How can one binder satisfy both an oily patch and the charged, polar groups around it? This site, on a TIR domain-containing protein from a Candidatus Aminicenantes bacterium, sets aromatic and aliphatic side chains beside carboxylates, amides and exposed backbone. Covering the oily groups is generally favorable, but polar groups stripped of water need new partners.

Target sequence: MPPPESPIESKDAIRQIFISYSHKDKKFVNRLTIDLENAGMNVWVDEKKIKVGDSIPQKVEEGISGCDFFCLVISRHSVNSKWVEREYRTALNMQLSPGTTPKILPLLIEGVELPLLLREIKYADFSRDYKSGFNDLLNAIKKQ

Starting nanobody (VHH): EVQLVESGGGLVQAGGSLRLSCVASGITLGNGPLAWYRQPPGNERDWVATIFYEGTNYADSVKGRFTVSRDNAKNTLYLQMNSLEPEDTATYYCWDYKHRIWGQGTLVTVSS

The predicted pose of the binder on its target:
Amino acid sequence: MPPPESPIESKDAIRQIFISYSHKDKKFVNRLTIDLENAGMNVWVDEKKIKVGDSIPQKVEEGISGCDFFCLVISRHSVNSKWVEREYRTALNMQLSPGTTPKILPLLIEGVELPLLLREIKYADFSRDYKSGFNDLLNAIKKQ
Amino acid sequence: EVQLVESGGGLVQAGGSLRLSCVASGITLGNGPLAWYRQPPGNERDWVATIFYEGTNYADSVKGRFTVSRDNAKNTLYLQMNSLEPEDTATYYCWDYKHRIWGQGTLVTVSS
Repeated sequence: MPPPESPIESKDAIRQIFISYSHKDKKFVNRLTIDLENAGMNVWVDEKKIKVGDSIPQKVEEGISGCDFFCLVISRHSVNSKWVEREYRTALNMQLSPGTTPKILPLLIEGVELPLLLREIKYADFSRDYKSGFNDLLNAIKKQ
Repeated sequence: EVQLVESGGGLVQAGGSLRLSCVASGITLGNGPLAWYRQPPGNERDWVATIFYEGTNYADSVKGRFTVSRDNAKNTLYLQMNSLEPEDTATYYCWDYKHRIWGQGTLVTVSS
């Protein structure tokens, strides 16, 4: 017996947003989570105590490959660490894998200079005005 | 062959409970986002719940009554449905975000 047609197209599925951030930026992420959930999305957060040499476990990496967006929170607490480079490389490696990969979206929350690796990637800018940054984020999600 | 197969649906009286299972073959479900959706008769599909690692999100209509879980050793996603109401009547589908595949559905009918 042939399988039934899918009742839901992929564009109609609830968007899965993964947010990686320094534990010191928790207030921003708590607000963003509420706002994204109110906009109809599922939000998953991974709070990091950023230290030299930290890495993403392979099982976490495998899990986030199914999300629609991999958001990196960029602040004075995260901007100059090996953590940012590893998170970006991890997300980039996911984009080379077969199947669905998340779009990488930096979230700039303070007036800091983006790391070199992230400067050419479209980002959401919350650093001057939260509402403007949130609109940038929503527009990036809708284009997907 | 890659597929998701739901089971555990059936007829149940209001106030009762059911546990739905979604077994994957040909792929490993893993720790990525997995979801339950449902389609009530004659209506559009509705999101029910999503699990990602140990985290869960639920639609407001099922919070406190439904629990999503996974057992990676059995390659199975579960939905425990308690305190069922006639409005929960629907065909329930599992969805794997990573592999972009749906299950075939299992019908749940809740009688008053």

All structures and outcomes here are computed, so each verdict describes a predicted interface that no experiment has checked. Numbering runs sequentially along each chain, without an antibody scheme. Each mutant is made from and compared with the working design, initially the starting nanobody.

## Mutant 1: Phe52Lys

Problem: Binder Phe52, in the CDR2 loop, nestles among target Phe18, Trp44, Gly63, Ile64 and Cys67. What does Phe52Lys do?

Solution: It is a large predicted loss, and no reliable bound arrangement emerges. Lysine probably suffers both from lacking the ring and from bringing a charge into a hydrophobic pocket.

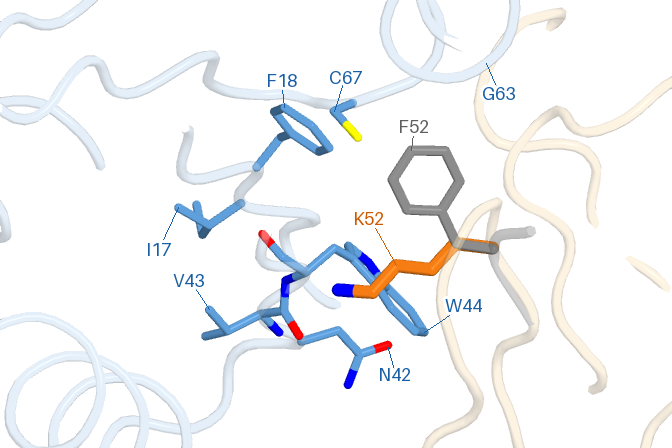
Phe52Lys overlaid on the earlier pose near target Phe18, Trp44 and Cys67, with the old side chain gray, the new one orange and target residues blue. The close-ups each come from a single predicted structure, whose polar contacts are dashed; some don't hold up in repeat predictions, and the text doesn't count them.

## Mutant 2: Tyr53Gln

Problem: Next door, binder Tyr53 lies against target Lys59 and Val60 and hydrogen-bonds to their backbone. How does Tyr53Gln fare?

Solution: The calculation strongly disfavors it and cannot place the nanobody with confidence. Glutamine can still form hydrogen bonds, so the missing ingredient may be the ring's broad surface.

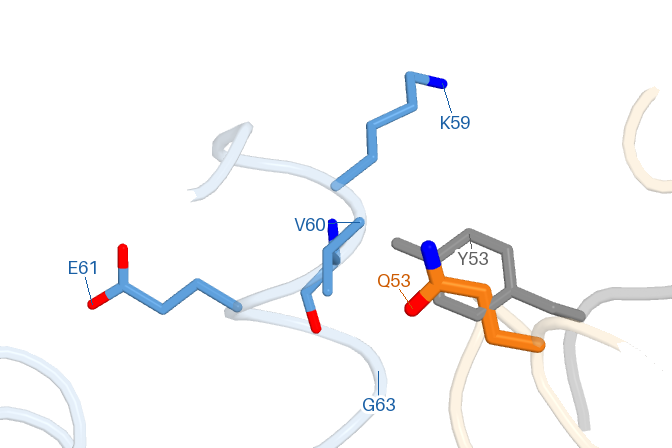
Tyr53Gln overlaid on the earlier pose beside target Lys59 and Val60.

## Mutant 3: Phe52Leu

Problem: Phe52Leu offers an aliphatic side chain where the ring meets target Phe18 and Trp44. How does the pocket respond?

Solution: This is a much poorer predicted binder, with no dependable placement. Hydrophobicity alone seems insufficient, perhaps because branched leucine cannot fill the space of a flat ring.

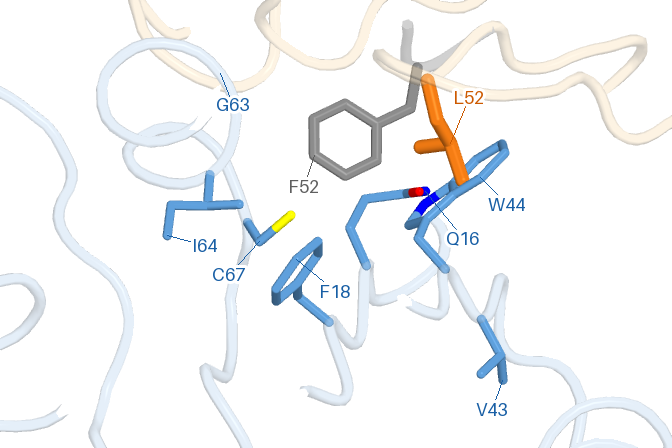
Phe52Leu overlaid on the earlier pose among target Phe18, Trp44 and Ile64.

## Mutant 4: Gly55Thr

Problem: Binder Gly55, in CDR2, only grazes target Trp44. What follows from Gly55Thr?

Solution: The replacement is predicted to be very harmful, leaving the complex uncertain. So slight a contact does not explain this, but glycine may permit a loop shape that threonine resists.

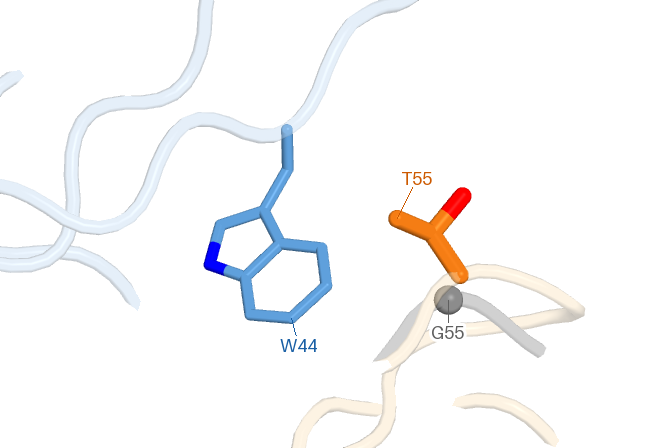
Gly55Thr beside target Trp44.

## Mutant 5: Phe52Tyr

Problem: Phe52Tyr adds a hydroxyl to the ring that touches target Phe18, Trp44 and Ile64. What difference does it make?

Solution: The predicted loss is large, and no convincing complex results. The pocket plausibly has neither room nor a partner for the hydroxyl.

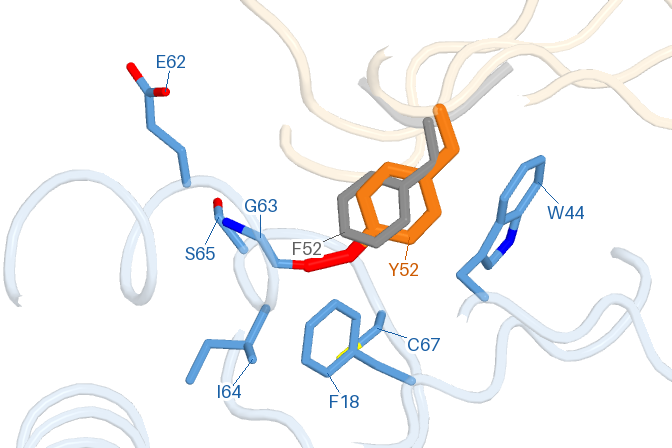
Phe52Tyr among target Phe18, Trp44, Ile64 and Cys67.

## Mutant 6: Phe52Ile/Lys98Arg

Problem: Binder Phe52 fills the pocket, while Lys98 in CDR3 skims target Glu62, Ser65, Gly66 and Thr100. What about Phe52Ile/Lys98Arg?

Solution: The pair is heavily disfavored by the calculation, and its contacts cannot be trusted. Earlier mutants cast suspicion on the lost ring, although neither replacement is tested alone.

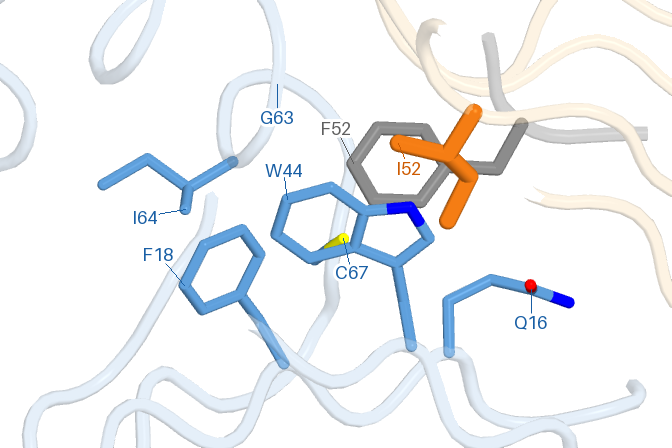
Phe52Ile among target Phe18, Trp44, Ile64 and Cys67.

## Mutant 7: Phe52Leu/Tyr53Arg

Problem: Phe52Leu/Tyr53Arg replaces both the pocket ring and the ring against target Lys59 and Val60. How do they behave together?

Solution: Predicted binding is far poorer, with no settled orientation. Phe52Leu is already damaging alone, and arginine, possibly unwelcome near the target's positive Lys59, does not rescue it.

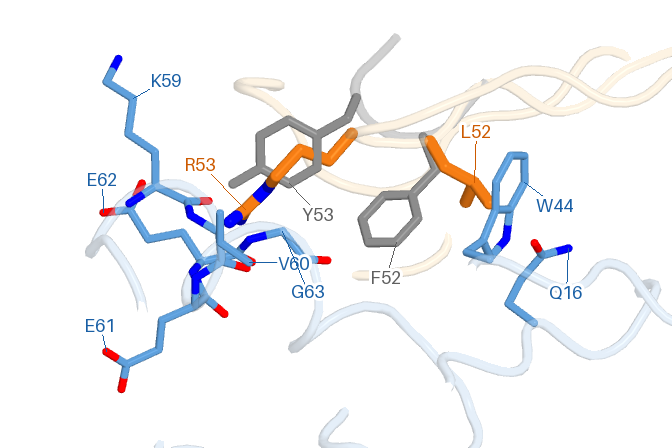
Phe52Leu/Tyr53Arg overlaid on the earlier pose near target Trp44, Lys59 and Val60.

## Mutant 8: Tyr53Val

Problem: Tyr53Val puts a compact hydrophobic group where tyrosine meets target Lys59 and Val60. Which way does the prediction move?

Solution: It is a large predicted loss, without a credible binding geometry. Valine, like glutamine, probably cannot match the ring's coverage of this helix.

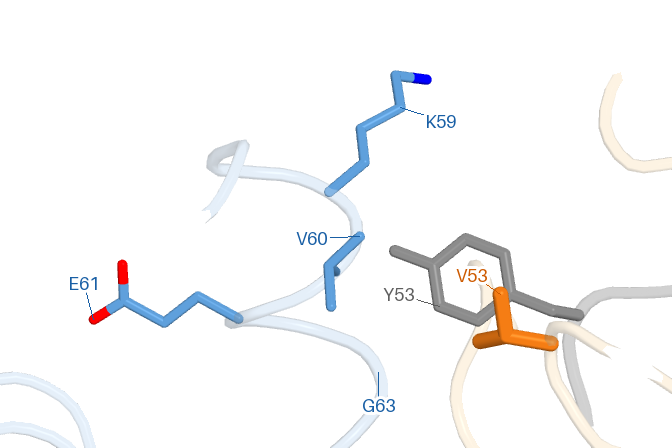
Tyr53Val overlaid on the earlier pose beside target Lys59 and Val60.

## Mutant 9: Pro33Asn/Asn57Tyr

Problem: Binder Pro33 in CDR1 rests on target Gln16, Gly66 and Cys67, and binder Asn57 in CDR2 on target Asn42 and Trp44. What does Pro33Asn/Asn57Tyr bring?

Solution: It is predicted to be very harmful, and the interface is unresolved. Losing proline's rigidity or crowding position 57 could each be responsible.

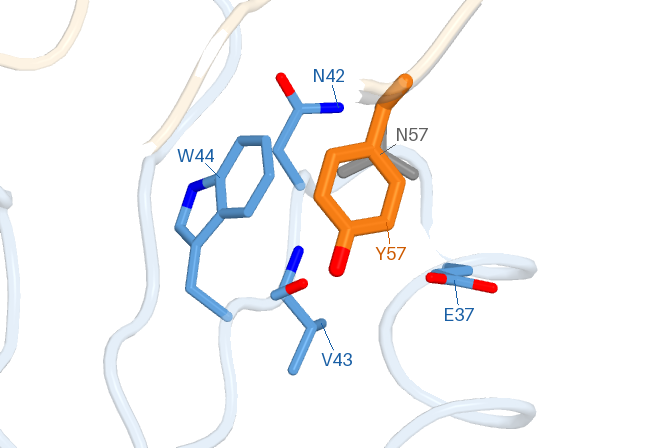
Asn57Tyr overlaid on the earlier pose near target Glu37, Asn42 and Trp44.

## Mutant 10: Asn31Tyr/Asn57Lys

Problem: Binder Asn31 in CDR1 hardly reaches target Gly63, while binder Asn57 leans on target Asn42 and Trp44. How does Asn31Tyr/Asn57Lys compare?

Solution: It is a better predicted binder and becomes the working design. Tyr31 lies against target Lys59 and Glu62. Lys57 keeps the old packing, adding a salt bridge to target Glu37 and a hydrogen bond to the backbone of target Val43.

Meanwhile, binder Tyr53 loses its hydrogen bonds to the target backbone, and binder Trp47 its contact with target Asn42. The new interactions apparently outweigh these, though neither replacement can be credited alone.

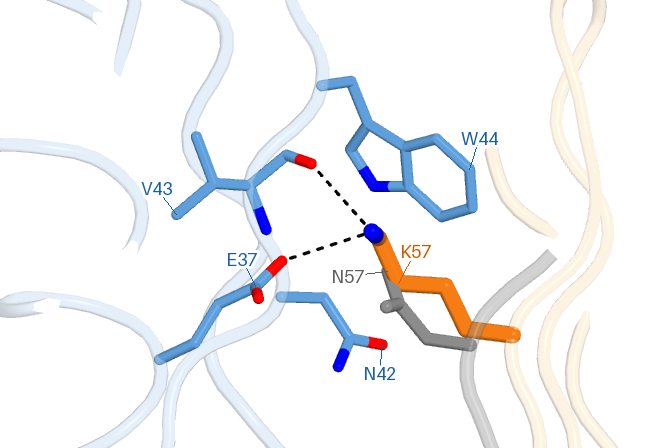
Asn57Lys beside target Glu37, Asn42, Val43 and Trp44.

## Mutant 11: Lys57Phe

Problem: Binder Lys57 now engages target Glu37, Asn42, Val43 and Trp44. What happens when Lys57Phe offers the tryptophan an aromatic neighbor?

Solution: The calculation strongly disfavors it and finds no trustworthy arrangement. Phenylalanine can make neither the salt bridge nor the hydrogen bond, suggesting that this position suits a slender side chain with a polar tip.

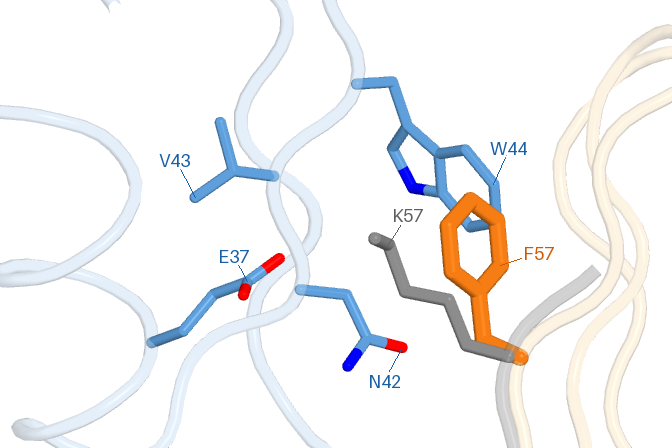
Lys57Phe overlaid on the earlier pose near target Glu37, Val43 and Trp44.

## Mutant 12: Tyr97Asn

Problem: Binder Tyr97 in CDR3 covers target Ala13, Ile14 and Gln16, hydrogen-bonding to Gln16 and the Ile14 backbone. What is the effect of Tyr97Asn?

Solution: It is a predicted gain and joins the working design. Asn97 still touches target Gln16 but now hydrogen-bonds to target Asp68 and the Gly66 backbone. The short amide seems better matched to these polar partners than the ring is to its own.

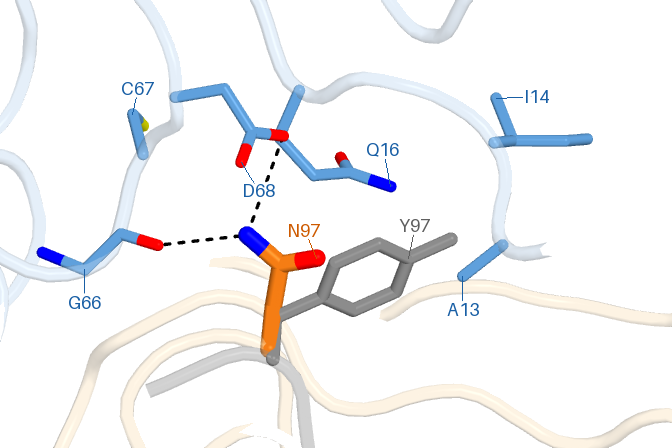
Tyr97Asn among target Ile14, Gln16, Gly66 and Asp68.

## Mutant 13: Leu29Tyr/Tyr31Arg

Problem: Binder Leu29 in CDR1 has no consistent target contact. Binder Tyr31 rests on target Lys59 and Glu62, its own backbone hydrogen-bonding to the latter. How does Leu29Tyr/Tyr31Arg fare?

Solution: It is a much poorer predicted binder. Tyr29 stays unengaged, and Arg31 keeps only the packing against target Glu62. Binder Arg100 gains a salt bridge to target Glu9, but binder Tyr37, Phe52 and Tyr53 lose touch with target Ala13, Gly63 and Lys59, respectively. Either replacement may be shifting the wider interface.

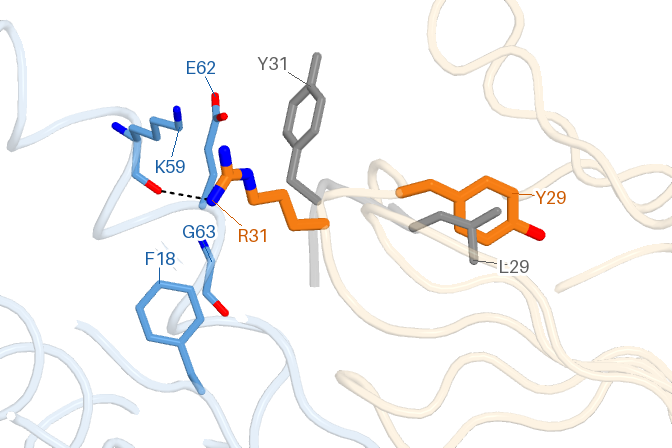
Leu29Tyr/Tyr31Arg with target Lys59, Glu62 and Gly63.

## Mutant 14: Tyr31His/Asn97Ala

Problem: Tyr31His/Asn97Ala changes the ring against target Lys59 and Glu62 and the amide bonded to target Gly66 and Asp68. What results?

Solution: The predicted loss is large. His31 touches only target Glu62, Ala97 merely brushes target Gly66, and binder Lys98 loses a hydrogen bond to target Ser65. Reduced packing and missing hydrogen bonds may both contribute.

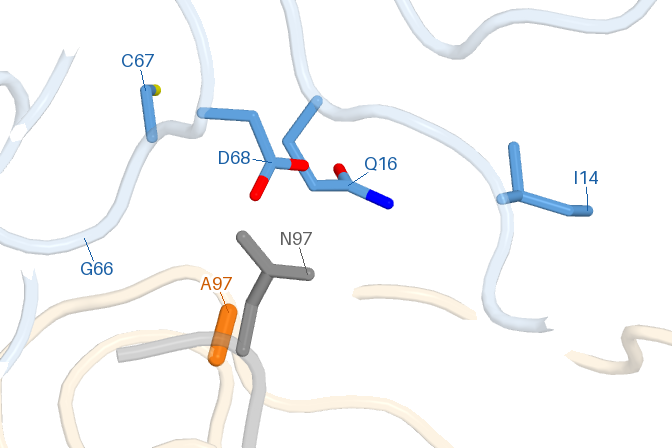
Asn97Ala near target Gln16, Gly66 and Asp68.

## Mutant 15: Arg100Lys

Problem: Binder Arg100 in CDR3 touches target Ser10 and forms a salt bridge with target Asp68, close to the target's like-charged Arg15. What does Arg100Lys change?

Solution: It is predicted to be harmless but no real help, so the working design keeps arginine. Lysine retains the salt bridge and the positive neighbor, while the Ser10 contact disappears, as does that between binder Trp102 and target Ile8. Charge may matter more here than shape.

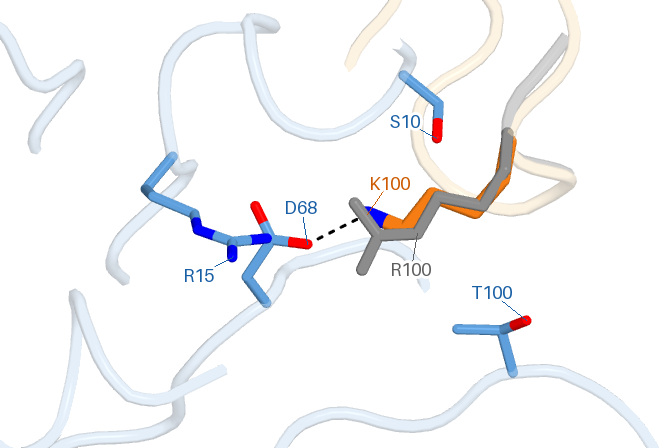
Arg100Lys near target Ser10, Arg15 and Asp68.

## Mutant 16: Asn97Leu

Problem: Binder Asn97 touches target Gln16 and bonds to target Gly66 and Asp68. How does Asn97Leu, similar in size but nonpolar, compare?

Solution: It is strongly disfavored by the calculation. Leu97 keeps the Gln16 contact without the hydrogen bonds, and binder Trp95 loses its packing against target Ser10 and Ala13. Asparagine's advantage therefore probably depends on its polar amide.

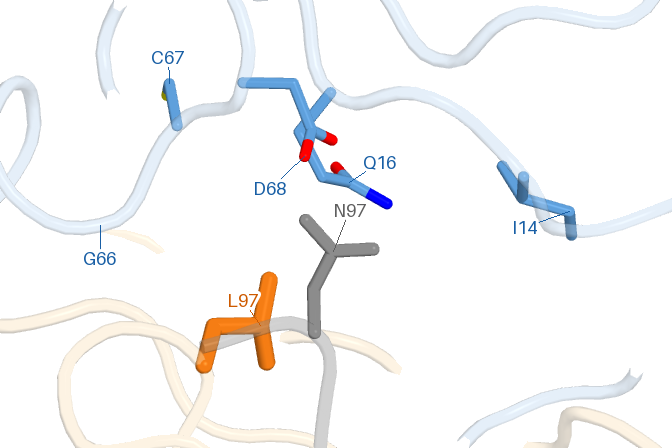
Asn97Leu near target Gln16, Gly66 and Asp68.

## What this target wants

The best design overall is Asn31Tyr/Asn57Lys/Tyr97Asn, a far better predicted binder than the start, with a confidently modelled interface.

Final sequence: EVQLVESGGGLVQAGGSLRLSCVASGITLGYGPLAWYRQPPGNERDWVATIFYEGTKYADSVKGRFTVSRDNAKNTLYLQMNSLEPEDTATYYCWDNKHRIWGQGTLVTVSS

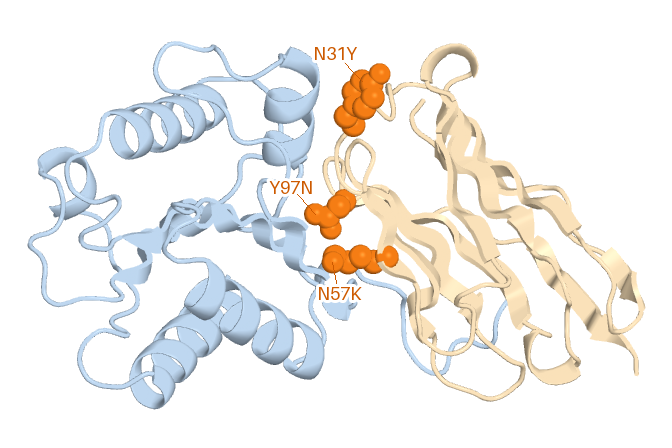
The final complex, with the target pale blue, the binder pale orange and the Asn31Tyr/Asn57Lys/Tyr97Asn side chains as orange spheres.

The predictions favor an aromatic center: phenylalanine at binder position 52, in the pocket around target Phe18 and Trp44, and tyrosine at 53, against target Lys59 and Val60. Binder Pro33, Tyr37, Trp47 and Thr50 supply supporting contacts, though none is tested alone.

Around this center, they favor matched polar groups: lysine at binder position 57 for target Glu37, asparagine at 97 for target Gly66 and Asp68, and either arginine or lysine at 100 for that same aspartate. Binder Tyr31 extends the packing along the helix, although its separate contribution is unknown.

The calculations argue against aliphatic, charged or hydroxyl-bearing replacements at binder position 52, removing the ring at 53, threonine in place of Gly55, an aromatic group at 57 and a nonpolar one at 97.